Biochemist: A tryptophan stands out at this site, on a strand of the Escherichia coli inhibitor of vertebrate lysozyme. Our binder is a nanobody, numbered sequentially rather than by an antibody scheme.

The target is: QDDLTISSLAKGETTKAAFNQMVQGHKLPAWVMKGGTYTPAQTVTLGDETYQVMSACKPHDCGSQRIAVMWSEKSNQMTGLFSTIDEKTSQEKLTWLNVNDALSIDGKTVLFAALTGSLENHPDGFNFK

The starting nanobody is: EVQLVESGGGLVQPGGSLTLSCAASGSTSGIDYMAWYRQAPGKKRELVAGITSGGRTLYMDSVKGRFTISRDNAKNSVYLQMNSLRAEDTAVYYCAAIEFTEEGEAYWGQGTLVTVSS

Folding the sequences together gives this model.
């Protein structure tokens, strides 16, 4: 409840506007807002800016739907990546959330690492200058 | 649609070397990031090394100094040169290709087995 999570950003008084802007124009499943199976937030430094990076997956079906969010507390910049995997075909479709001019190639790489569990496994491996 | 085919796996002794190849075919112009992952028996798939379209490389600490990722744009291919191999490098190695476009895809190959044993 006091954990920094994607659902806490979606509900927080100072963060919910940024979260709503991030997901604008995309229809995300309800479990994202309610809270999925989540991992502890990880701190990542890109250049001179520090971000909190969070991930979650669909309860009881983590193999099919996942989301990662990258949030700068200093600037309130919020970006994300939502993934669905068709279990029969293994086709993975990606929805990048608010990433155009707001996030570098390095940041997109961090989002994919968080989504796939690589950031959790290698927490110091994604601090890019 | 993109198809990825890995090759170059095999049996090798500790301290040995292998080169893995991943050939991409199809609609490859949208791929912004390519990477090698590996999955050992009973473990989750983990990142090994990646290379962006701009040529930036990254390596996990367990392979730094021993593995080198590179790409050949003319052949739409990415390579992993693996040196100083250890038993813990034994795994199925998968190539991945990721589109960073707003509505993109991630593509995965079928995998190639690397076995390091004496």

Structural biologist: The structures and effects on binding are all computed, so treat them as plausible estimates rather than measurements. The binder's CDR3 runs along the target strand from Q91 to that tryptophan, W96, and reaches the helix bearing I105, T109 and F112.

Biochemist: What does T101G do in CDR3?

Structural biologist: T101 hydrogen-bonds to target W96 through its backbone. With glycine, the modelled interaction is essentially unchanged, so the starting design remains the current lead. The bond survives, which suggests the threonine side chain adds little.

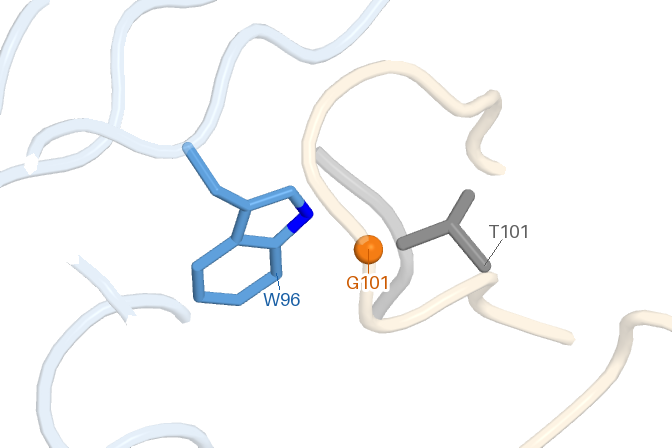
T101G near target W96, with the old side chain gray, the new residue orange and the target blue. Throughout, dashed lines are the polar contacts of just the one model drawn; the text goes by what most predictions agree on, which may be fewer bonds.

Biochemist: And E105Y, further along that loop?

Structural biologist: E105 hydrogen-bonds to target Q91 and rests against Q91 and K93. The modelled interaction gets slightly stronger, making this mutant the current lead. Tyrosine gives up the hydrogen bond but touches target E92 as well, so a broad ring may cover this strand a little better.

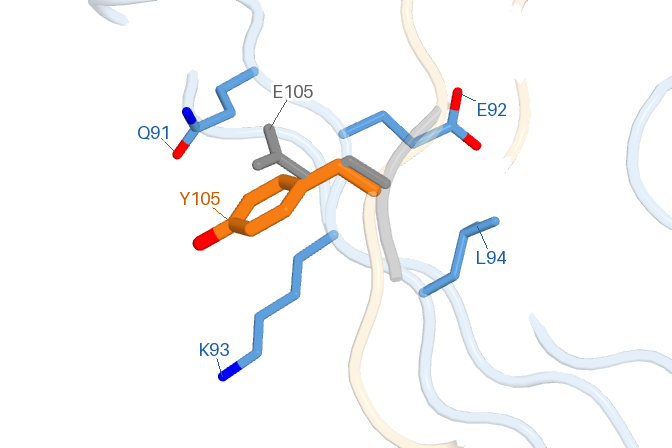
E105Y beside target Q91, E92, K93 and L94.

Biochemist: What about Y33N/I98Y/Y105V?

Structural biologist: Y33 in CDR1 grazes target T109, I98 in CDR3 meets target F112, and Y105 lies along the strand. The modelled interaction becomes far weaker, and the nanobody has no reliable placement. Tyrosine might crowd target F112, but the three substitutions cannot be judged separately.

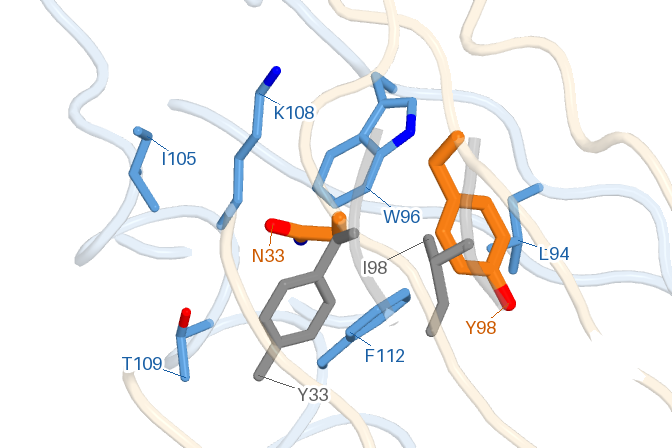
I98Y and Y33N among target residues including W96, T109 and F112.

Biochemist: How does T101G fare with Y105 present?

Structural biologist: In the current lead, T101 only brushes target W96. The modelled interaction again holds about level, and the substitution is not kept. G101 makes a backbone hydrogen bond to W96, while binder E103 gains target T95 and binder F100 loses target I105, perhaps an even trade.

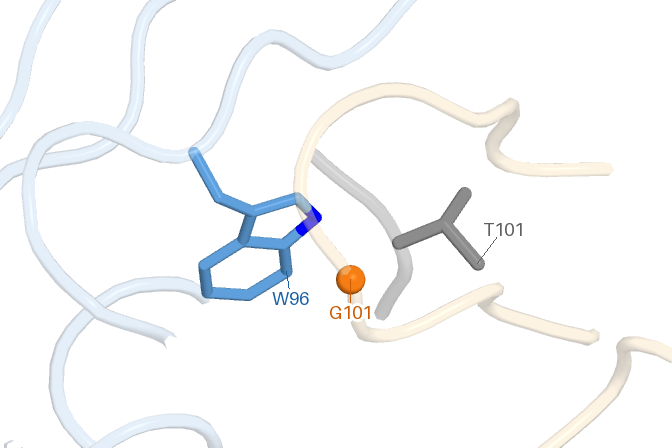
T101G beside target W96.

Biochemist: What happens next door, with F100Y?

Structural biologist: F100 sits between the target's strand and helix, against W96, I105 and K108. Tyrosine makes the modelled interaction stronger, so E105Y/F100Y is now the current lead. The ring keeps those neighbours and adds hydrogen bonds to the side chain and backbone of target T109. The hydroxyl probably helps by finding polar partners at the edge of a greasy pocket.

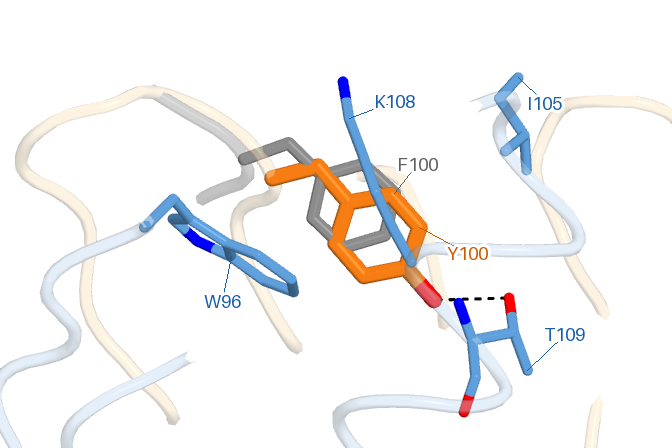
F100Y among target W96, I105, K108 and T109.

Biochemist: And Y100I at the same position?

Structural biologist: Y100 supplies both that packing and the bonds to target T109. The modelled interaction is far weaker with isoleucine. Of those partners only K108 remains, and contacts shift elsewhere, with binder Y33 leaving the helix. A short, branched side chain seems unable to span the pocket.

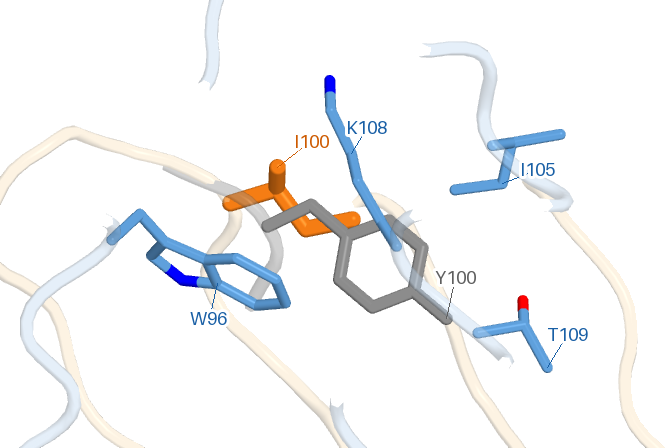
Y100I with target W96, I105, K108 and T109.

Biochemist: What does Y100H give?

Structural biologist: It replaces the same tyrosine bridging strand and helix, and the modelled interaction gets weaker, though the drop is less severe. Histidine retains target W96 and K108 but misses I105 and T109. Its flat ring may preserve part of the fit while being too small and polar for the rest.

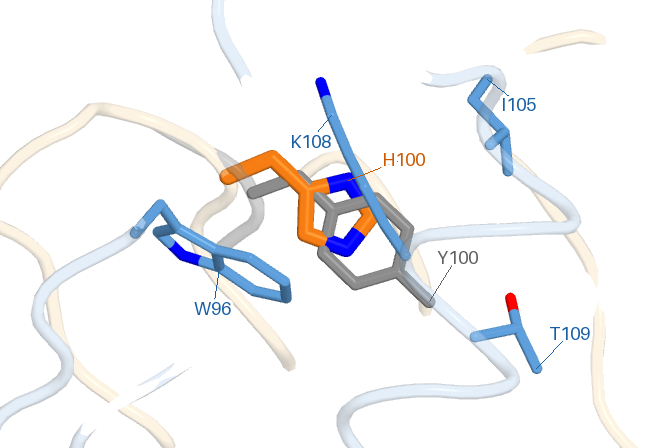
Y100H amid target W96, I105, K108 and T109.

Biochemist: Back along the strand, what about Y105F?

Structural biologist: Y105 now leans on target Q91 and K93. Removing its hydroxyl leaves the modelled interaction much the same, and tyrosine stays. Phenylalanine touches the same residues, so the ring appears to be the useful part.

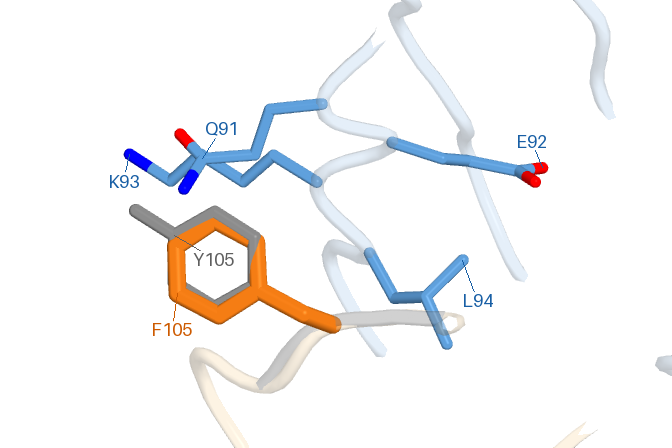
Y105F alongside target Q91, E92, K93 and L94.

Biochemist: How does Y33E/Y100F/T101G turn out?

Structural biologist: Y33 contacts target T109 and F112, Y100 fills its pocket and bonds to T109, and the T101 backbone bonds to target W96. Together the substitutions strengthen the modelled interaction, and this mutant becomes the current lead.

E33 now hydrogen-bonds to target T109, F100 keeps the pocket but loses T109, and G101 only skims target W96 and N100. In the binder's framework, Y37 gains target F112 and T116, and K44 gains target G117. Glutamate may take over the lost hydroxyl's role and let the framework settle closer, but no single substitution can claim the gain.

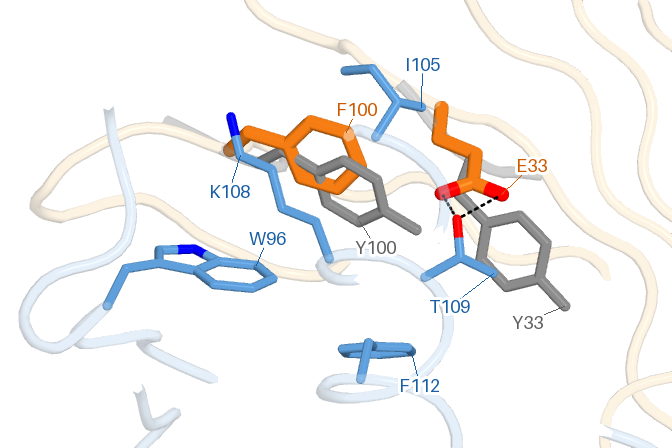
Y100F and Y33E with target W96, I105, K108, T109 and F112.

Biochemist: Over in CDR2, what does L58V do?

Structural biologist: L58 reaches target D106, T109 and F128. The modelled interaction hardly moves, so leucine is retained. Valine holds only F128, while binder T52 picks up target I105, which may offset the shorter reach.

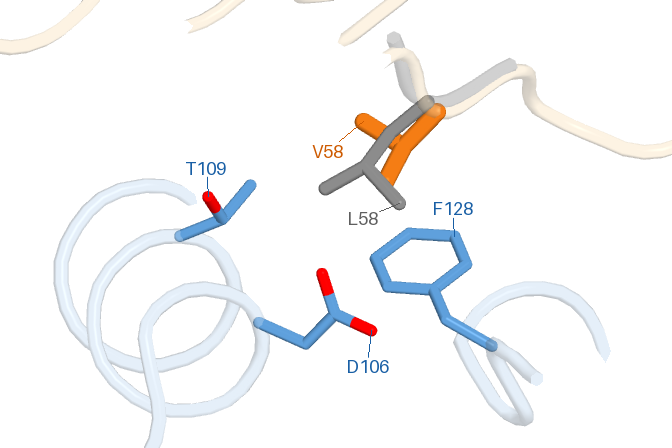
L58V near target D106, T109 and F128.

Biochemist: And E99Q in CDR3?

Structural biologist: E99 uses its backbone to hydrogen-bond to target W96. There is no appreciable change in the modelled interaction, and the current lead stands. Glutamine makes the same bond, so the charge here seems to matter little.

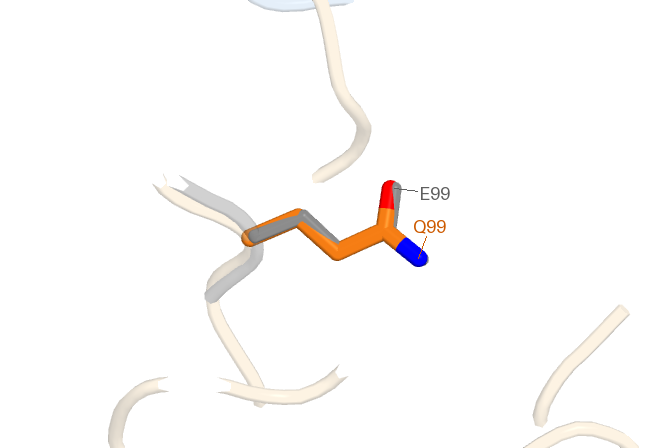
E99Q, with no target residue close enough to be drawn.

Biochemist: What comes of A106K?

Structural biologist: A106 pairs its backbone with that of target E92 and nestles against E92, L94 and F112. Lysine weakens the modelled interaction greatly. No dependable binding arrangement emerges, so there are no new contacts to read. A long, charged chain probably cannot fit where a methyl group sits.

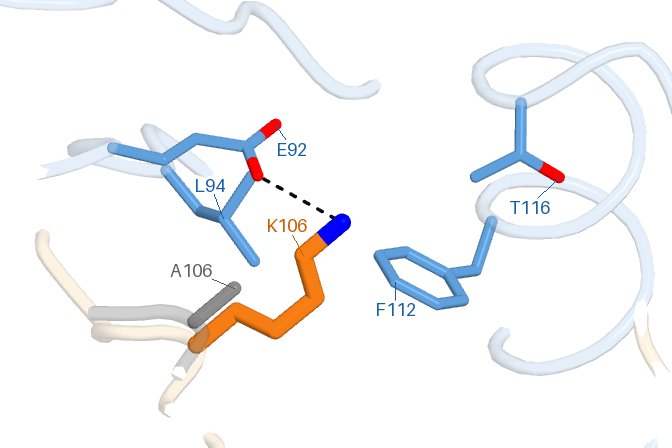
A106K among target E92, L94, F112 and T116.

Biochemist: What about the combination L58D/Y105G/A106V?

Structural biologist: L58 touches target D106, T109 and F128, Y105 covers target Q91 and K93, and A106 occupies the niche just described. Here the modelled interaction gets far weaker, leaving the nanobody's position uncertain. Aspartate could repel target D106, glycine removes a ring, and valine could crowd the niche. Any of these might contribute.

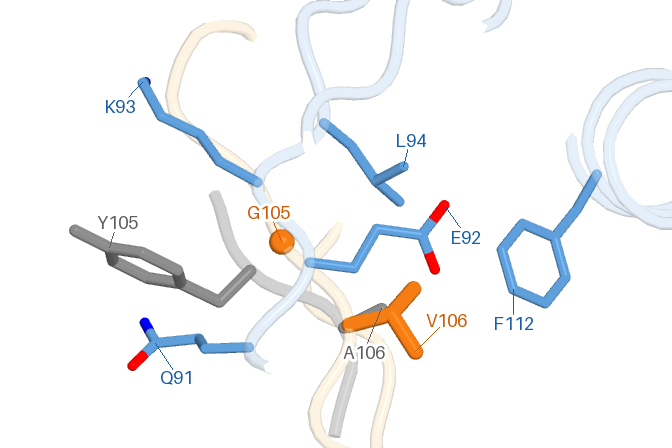
A106V and Y105G beside target Q91, E92, K93, L94 and F112.

Biochemist: And A106L alone?

Structural biologist: That replaces the alanine against target E92, L94 and F112 with a larger hydrophobic residue. A far weaker modelled interaction follows, again without a trustworthy placement. Since uncharged leucine fares as poorly as lysine in broad terms, size is the likeliest problem.

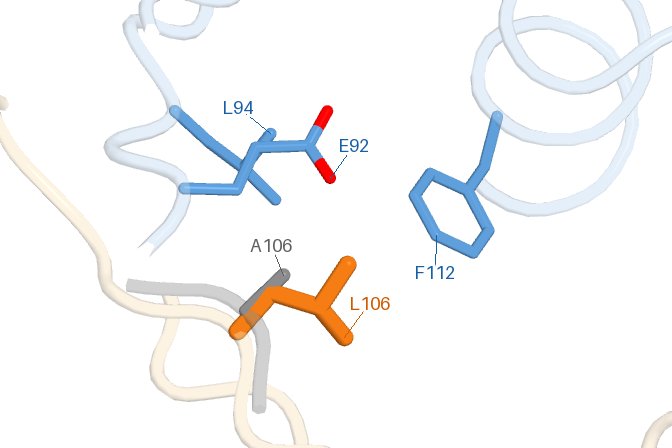
A106L next to target E92, L94 and F112.

Biochemist: What does G104M do nearby?

Structural biologist: G104 forms a backbone-to-backbone hydrogen bond with target L94. With methionine, the modelled interaction weakens. That bond persists and binder G101 and E103 gain backbone bonds, but binder E102 loses its pairing with target W96. Glycine may allow a loop shape that suits the strand, although the contacts alone don't explain the decline.

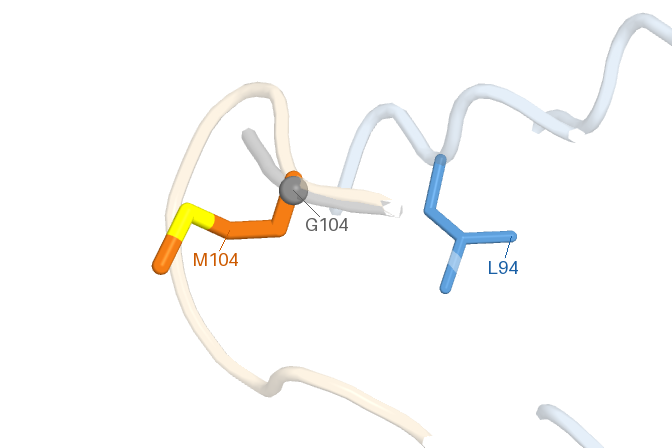
G104M beside target L94.

Biochemist: And E33F in CDR1?

Structural biologist: E33 touches target T109 and hydrogen-bonds to it. The modelled interaction comes out far weaker. Phenylalanine still touches T109 but cannot make the bond, and binder K44 and R45 lose contacts around target T116 and G117. A bulky ring here may hold the framework away, which would also fit the framework contacts gained when Y33 is replaced in Y33E/Y100F/T101G.

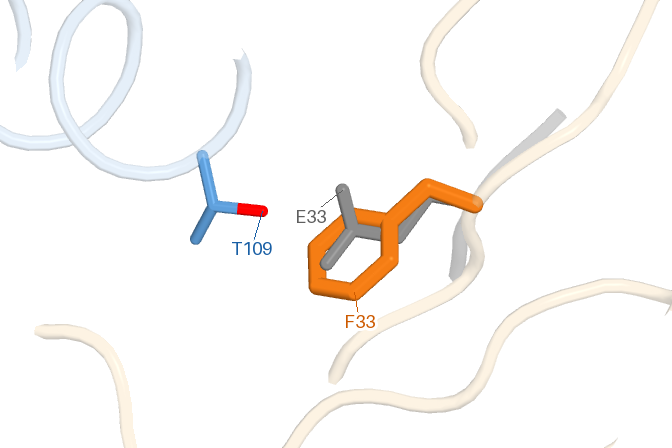
E33F next to target T109.

Biochemist: Which design comes out best overall?

Structural biologist: The one carrying Y33E/T101G/E105Y, with position 100 back at its original phenylalanine. Its modelled interaction is far stronger than the starting design's, and its interface is predicted with confidence.

Its sequence is: EVQLVESGGGLVQPGGSLTLSCAASGSTSGIDEMAWYRQAPGKKRELVAGITSGGRTLYMDSVKGRFTISRDNAKNSVYLQMNSLRAEDTAVYYCAAIEFGEEGYAYWGQGTLVTVSS

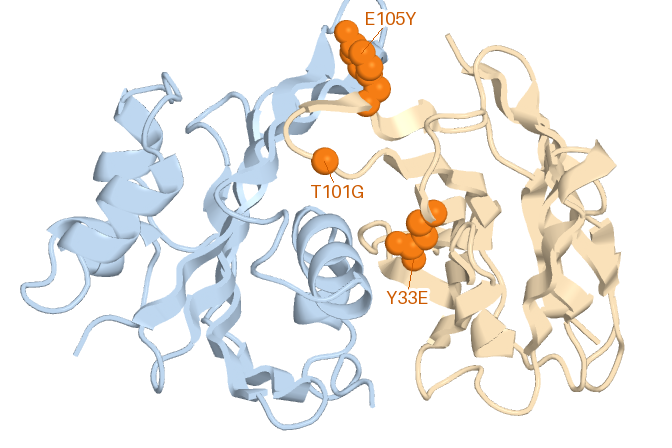
The whole final complex, with the target pale blue, the binder pale orange and side chains that differ from the start as orange spheres.

Biochemist: So what does this target want from a binder?

Structural biologist: The predictions favor a CDR3 whose backbone pairs with the target strand, through binder E102, G104 and A106 opposite target W96, L94 and E92. They favor glycine at 104, a small alanine at 106, and phenylalanine or tyrosine at 100 to bridge strand and helix. Either ring also serves at 105, for a slight benefit.

On the helix side, the preferred model has binder I98 against target F112 and a glutamate at 33 bonded to target T109. The nanobody's framework extends that surface, with Y37 and K44 through L47 meeting the target from F112 to F126. Binder positions 58, 99 and 101 tolerate the modest single substitutions tried. The predictions argue against bulk at 106, methionine at 104, isoleucine or histidine at 100, and phenylalanine in place of the glutamate at 33.